A helical minibinder for a bacterial heptose adenylyltransferase

An arginine stands in a surface loop of the bacterial enzyme D-glycero-beta-D-manno-heptose 1-phosphate adenylyltransferase, placing a positive charge beside a patch of isoleucine, valine and alanine. This enzyme is the target, and an 83-residue minibinder lays its second and third helices across the site. All structures and outcomes here are computed predictions, and none comes from an experiment.

Target sequence: MFKLNSNIEKKLEELRRAGKKLVFTNGCFDIIHAGHIKLLKEARALGDFLIVGLNSDNSVKRLKGANRPINDEMKRRDVLEAIRYVDELIIFEEDTPLELILALKPDVLVKGSDYGKGEIVGEKEVTSWGGKVVRVNLLQGESTTSLIIKCDERITEI

Starting binder sequence: DEDEDEDDEDFDEDSEEGRRRLLEKYKYRLNMQLDDLEDDSEEYYALYKDGSHPKKVKKLAKSMMKQYKRIQKTYDKITELSQ

Computed backbone of the complex, before any changes:
């Protein structure tokens, strides 16, 4: 059972009373790049309040291996919370954001990438309470990824 | 009415209020840098897909690499001030 702290619960009540839309997205956000900024900007534009679910360090290690993440969860949290599109950030320990999504019951669930229908964790649940699932096409093409890799090569080669 | 160089409430990293004000300064800087990056990334992607402006694409890529480096320094400062 995912337990929300009282500040988040109060904010959710405020949003519900005001008829405002809650947007949720999640990820590891290890090294933030322009694709992440596009995702966050478009997610925020789909509603009134954006909560980002951030995989804990242990969650990332289980999903991506012991050499990840490059940036620990405190650093990833600090940077994400500084981005103006992010209204709240919640770290989760589980392998998927499903229990966090169930606790939040967002009106809009946003995922980056080219996922096919039915492959998004939480899609059935969000749809069941009348919410929407939106896919944001991350900046496709090798050029943006290549720029990020070149900038980070010195950081990652140790 | 603020003196930019002689703010009487200097950002003292050893005080909680000073650290918070300095952190707010770097958060503001980060968001300005991310706005510039996002604008350039949209232009870069559009020109790259169009394929008819290879010199502009190369020039913009070099600018974006510089932007990423400045953003990384701002990230490092934010994390330092946040513990």
């Amino acid at each position: 059972m995912f337990k929300l702290n009282s500040n988040i619960e109060k904010k959710l009540e405020e949003l519900r009373r005001a008829g405002k839309k809650l947007v949720f997205t999640n990820g590891c956000f290890d090294i933030i790049h322009a694709g992440h900024i596009k995702l966050l900007k478009e997610a925020r534009a789909l509603g009134d309040f954006l909560i980002v679910g951030l995989n804990s360090d242990n969650s990332v290690k289980r999903l991506k291996g012991a050499n990840r993440p490059i940036n620990d969860e405190m650093k990833r949290r600090d940077v994400l919370e500084a981005i103006r599109y992010v209204d709240e950030l919640i770290i989760f320990e589980e392998d998927t954001p499903l229990e966090l999504i169930l606790a939040l019951k967002p009106d809009v669930l946003v995922k980056g990438s080219d996922y096919g229908k039915g492959e998004i964790v939480g899609e059935k649940e969000v749809t069941s309470w009348g919410g929407k699932v939106v896919r944001v096409n991350l900046l496709q093409g090798e050029s943006t990824t290549s720029l990020i890799i070149k900038c980070d090569e010195r950081i990652t080669e140790i | 009415d603020e003196d930019e160089d002689e703010d009487d409430e200097d950002f003292d990293e050893d005080s909680e209020e000073g650290r918070r004000r300095l952190l707010e300064k770097y958060k503001y800087r980060l968001n300005m840098q991310l706005d510039d990056l996002e604008d350039d990334s949209e232009e870069y992607y559009a020109l790259y897909k169009d394929g008819s402006h290879p010199k502009k694409v190369k020039k913009l890529a070099k600018s974006m690499m510089k932007q990423y480096k400045r953003i990384q320094k701002t990230y490092d400062k934010i994390t330092e001030l946040s513990q």

Each mutant is made from the baseline, the best design so far, and compared with it. Substitutions are always in the binder.

The first mutant has tyrosine in place of Ser82, on helix 3, and comes out far behind in the prediction. Both side chains lie against the target's Asp78, and the mutant even adds a hydrogen bond from binder Asp35 to target Tyr85. The ring may be too bulky here, but the contacts do not explain the loss.

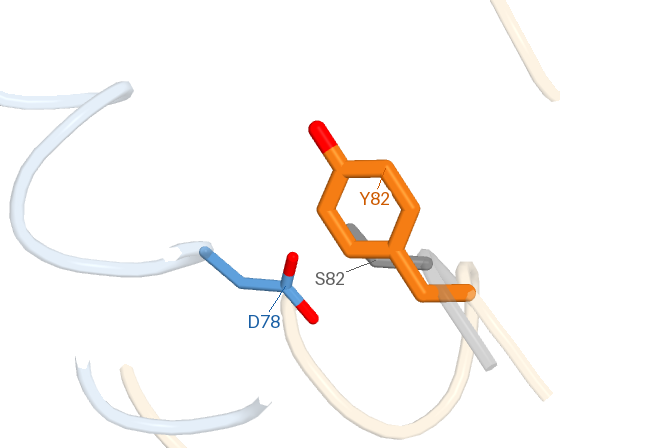
Tyrosine in place of Ser82 beside target Asp78, with the old side chain in gray, the new one in orange and the target's residues in blue. Dashes in these pictures mark polar contacts in a single prediction; the text follows the consensus of the predictions, so the two can differ.

With alanine in place of Leu37, on helix 2, predicted affinity decreases sharply. Leucine rests on the target's Ala34, whereas the mutant has no reliable bound position. Covering so small a target residue probably takes more reach than a methyl group has.

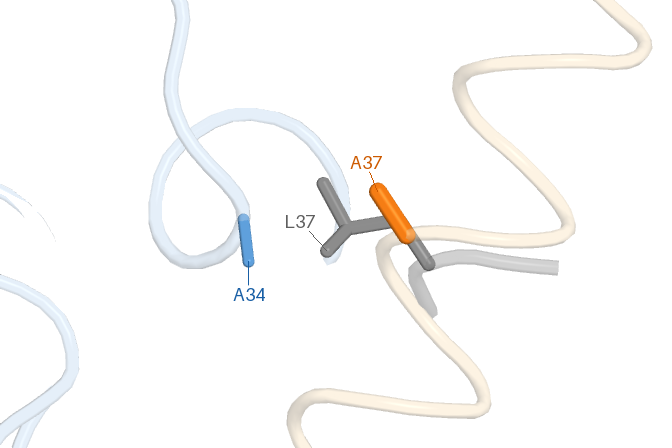
Alanine in place of Leu37, with target Ala34.

Glutamine in place of Asn31, also on helix 2, makes the design much less likely to bind, by the model. Asparagine hydrogen-bonds to the target's backbone at Ala82 and Arg84 and touches Ile83 and Arg84; with glutamine, the docking becomes uncertain. Backbone groups have little freedom to move, so an extra methylene may carry the amide past its partners.

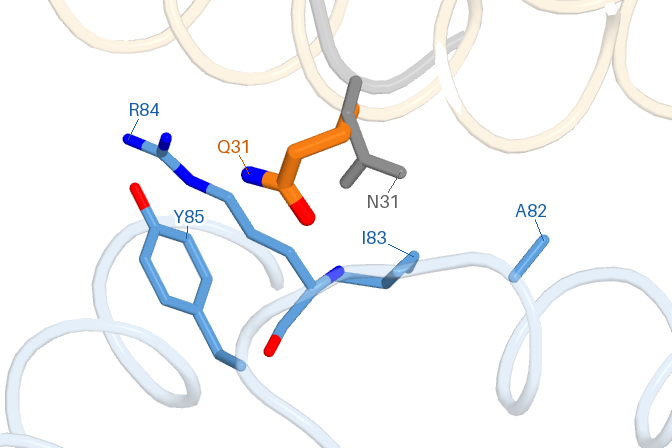
Glutamine in place of Asn31, laid onto the baseline's pose, with target Ala82, Ile83, Arg84 and Tyr85.

A mutant with leucine in place of Asp35, on helix 2, is far inferior by the score. Aspartate forms a salt bridge with the target's Arg84, the loop arginine. Leucine is similarly branched but uncharged, which may be why the model cannot place this mutant with confidence.

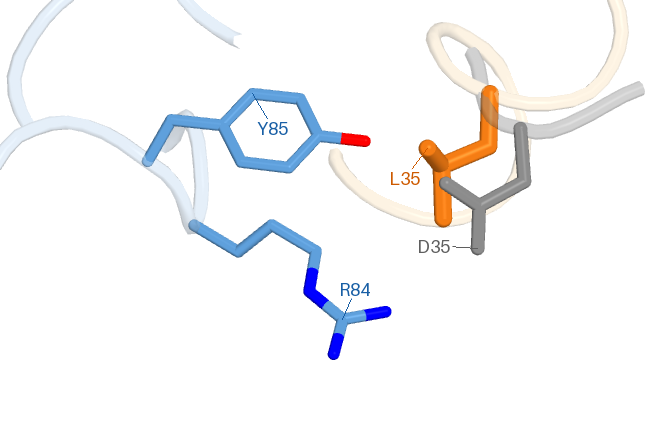
Leucine in place of Asp35, with target Arg84 and Tyr85.

Serine in place of Tyr48, further along helix 2, comes out ahead in the prediction. Tyrosine leans on the target's Ser143, while serine keeps no consistent contact. No new interaction accounts for the gain, although the ring may have cost more to accommodate than it returned. Ser48 enters the baseline.

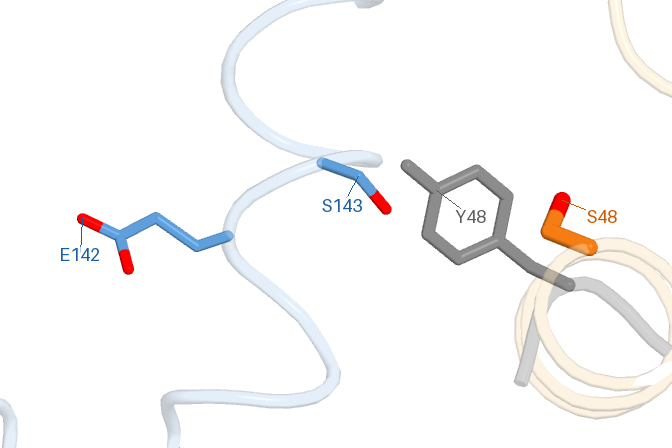
Serine in place of Tyr48, with target Glu142 and Ser143.

Arginine in place of Leu34, on helix 2, brings a large decrease in predicted affinity. Leucine nestles against the target's Ile37 and Ile83, and the mutant yields no dependable complex. The likely difficulty is burying a long, charged side chain among hydrocarbons that cannot replace its contacts with water.

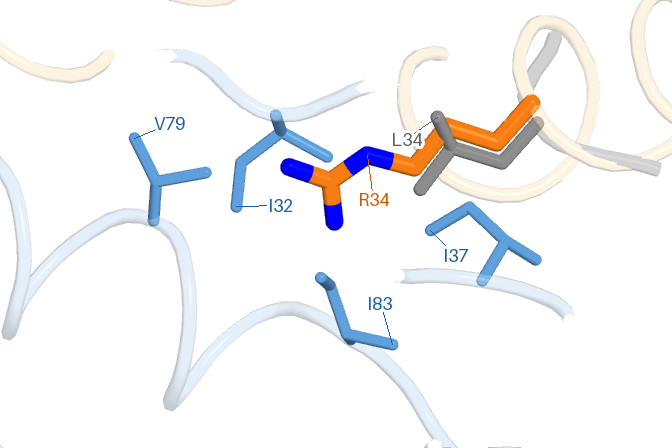
Arginine in place of Leu34, laid onto the baseline's pose, with target Ile32, Ile37, Val79 and Ile83.

Phenylalanine in place of Tyr45, on helix 2, leaves the prediction about level. Tyrosine touches the target's Gln140, and phenylalanine touches both Gln140 and Leu139. The hydroxyl therefore seems to matter little, and the baseline keeps tyrosine.

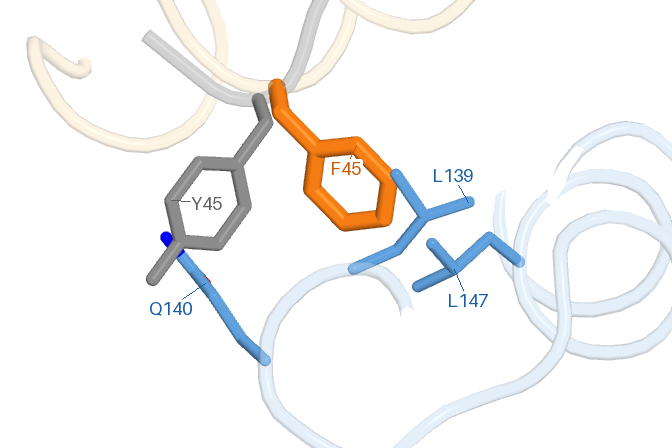
Phenylalanine in place of Tyr45, with target Leu139, Gln140 and Leu147.

With methionine in place of Gln72, on helix 3, the design falls far behind in the prediction. Neither residue holds a lasting contact with the target, and the bond from binder Asp35 to target Tyr85 appears again. A polar side chain may be preferred here, but the contacts leave the result unexplained.

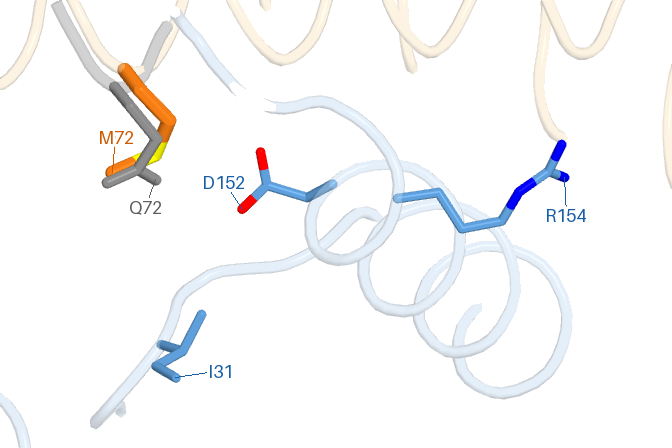
Methionine in place of Gln72, with target Ile31, Asp152 and Arg154.

The mutant with phenylalanine in place of Ala61, on helix 3, is about as likely to bind as the baseline, by the model. Alanine meets the target's Leu147; phenylalanine meets its Lys150 instead, while binder Tyr68 picks up Leu147. This looks like an even exchange of packing, and alanine stays.

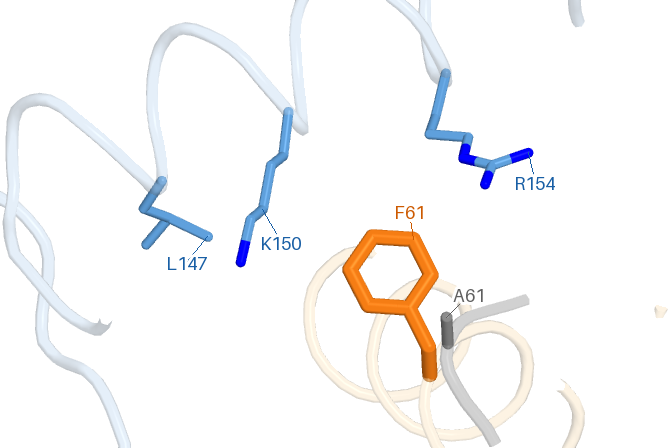
Phenylalanine in place of Ala61, with target Leu147, Lys150 and Arg154.

Proline in place of Tyr68, on helix 3, is greatly inferior by the score. The tyrosine fits against the target's His33 and Ile148, and the mutant finds no convincing fit. Proline removes the aromatic ring and also lacks the backbone amide hydrogen that a helix uses, so both packing and folding may suffer.

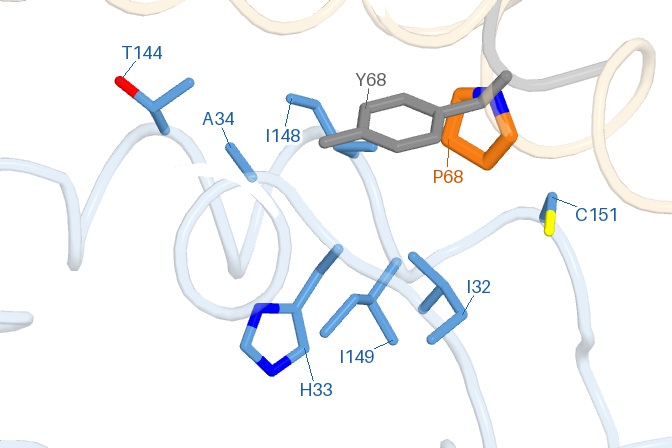
Proline in place of Tyr68, with target residues including His33, Ala34, Ile148 and Cys151.

When alanine stands in place of Asp35, predicted affinity decreases steeply. The carboxylate that pairs with target Arg84 is gone, and the binder's placement is in doubt. Since small alanine and larger leucine both fare badly, lost charge is a likelier cause than crowding.

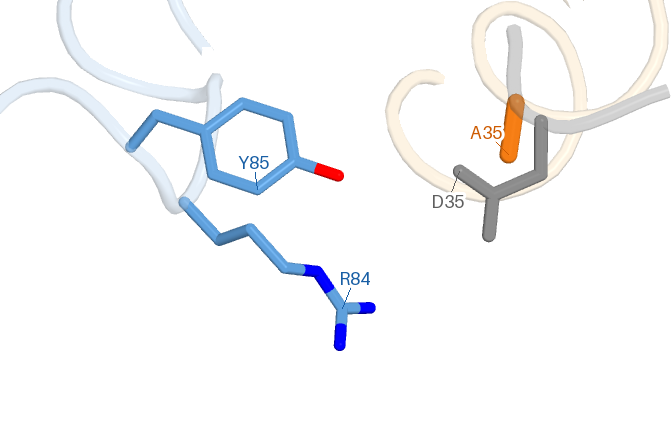
Alanine in place of Asp35, with target Arg84 and Tyr85.

Isoleucine in place of Asn31 puts the design far behind in the prediction. Its side chain cannot make asparagine's hydrogen bonds to the target backbone at Ala82 and Arg84, and no trustworthy pose emerges. Together with the glutamine mutant, this suggests that the position needs both a polar group and a particular length.

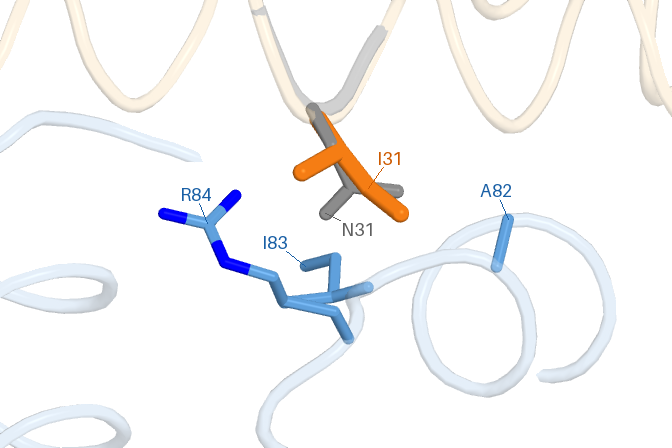
Isoleucine in place of Asn31, laid onto the baseline's pose, with target Ala82, Ile83 and Arg84.

With methionine in place of Tyr68, the model finds binding much less likely. The ring's contacts with target His33 and Ile148 give way to a poorly defined complex. Methionine suits a helix well, so the loss it shares with proline points to the missing tyrosine side chain, whose broad face a flexible chain probably cannot imitate.

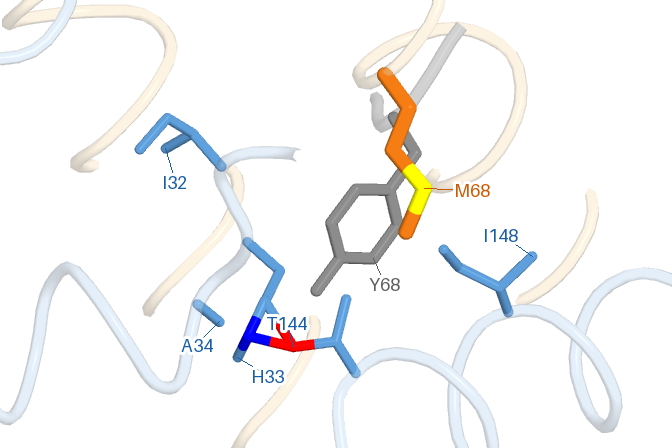
Methionine in place of Tyr68, with target Ile32, His33, Ala34, Thr144 and Ile148.

Tyrosine in place of Asp76, on helix 3, is superior by the score. Aspartate has no stable partner on the target, whereas tyrosine reaches the target's loop residue Asn71, lying against it and forming a hydrogen bond. Elsewhere, binder Glu42 comes close to the target's own Glu42, a like charge, and binder Asp35 bonds to target Tyr85. That bond also occurs in mutants that fall behind, so the Asn71 contact is the more plausible source of the gain. Tyr76 joins Ser48 in the baseline.

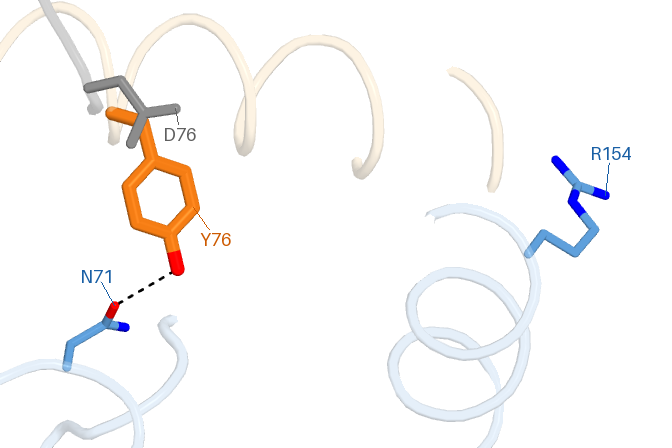
Tyrosine in place of Asp76, with target Asn71 and Arg154.

With leucine in place of Glu38, on helix 2, predicted affinity increases. Glutamate lies along the target's Ile37 and Lys38 and forms a salt bridge with its Lys41. Leucine gives up the bridge but keeps the packing, and probably better suits the isoleucine and the hydrocarbon stem of Lys38. Binder Ile78 also gains contact with target Val79, and the Glu42 residues of the two chains are no longer close, either of which may help. Leu38 is retained.

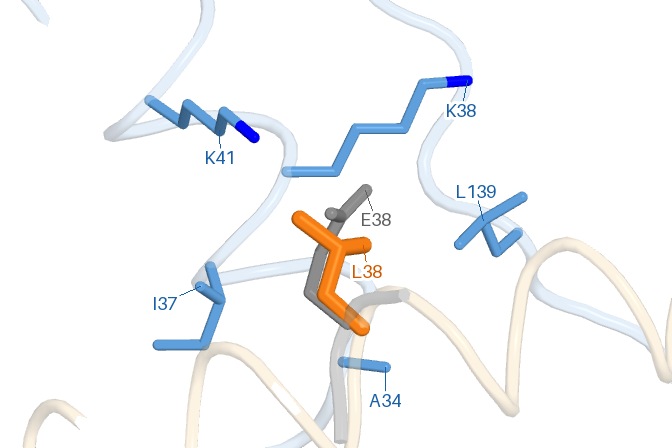
Leucine in place of Glu38, with target Ala34, Ile37, Lys38, Lys41 and Leu139.

The best design of the series carries Leu38, Ser48 and Tyr76. It comes out far ahead of the start in the prediction, and its interface is modelled with confidence.

Final binder sequence: DEDEDEDDEDFDEDSEEGRRRLLEKYKYRLNMQLDDLLDDSEEYYALSKDGSHPKKVKKLAKSMMKQYKRIQKTYYKITELSQ

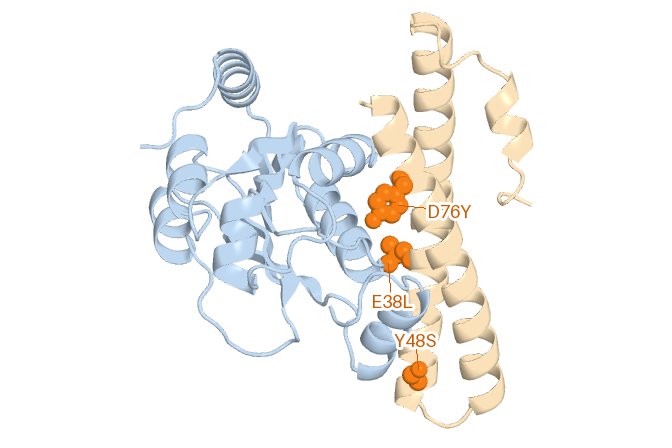
The whole final complex, with the target in pale blue, the binder in pale orange and the substituted side chains Leu38, Ser48 and Tyr76 as orange spheres.

Against this target, the predictions favor precise polar contacts beside a nonpolar face. On helix 2, the short amide of Asn31 meets the target backbone at Ala82 and Arg84, and the negative charge of Asp35 pairs with that arginine. Binder leucines at 34, 37 and 38 cover the target's Ala34, Ile37 and Ile83, and at 38 leucine is preferred even to a salt-bridging glutamate. On helix 3, the predictions favor the ring of Tyr68 against target His33 and Ile148, and a tyrosine at 76 that reaches target Asn71. Serine is preferred to tyrosine at binder positions 48 and 82, while 45 and 61 accept phenylalanine without benefit. The changes to avoid in the binder, by the model, are a longer or nonpolar residue at 31, arginine at 34, loss of charge at 35, a shortened side chain at 37, removal of the ring at 68, methionine at 72 and a bulky ring at 82.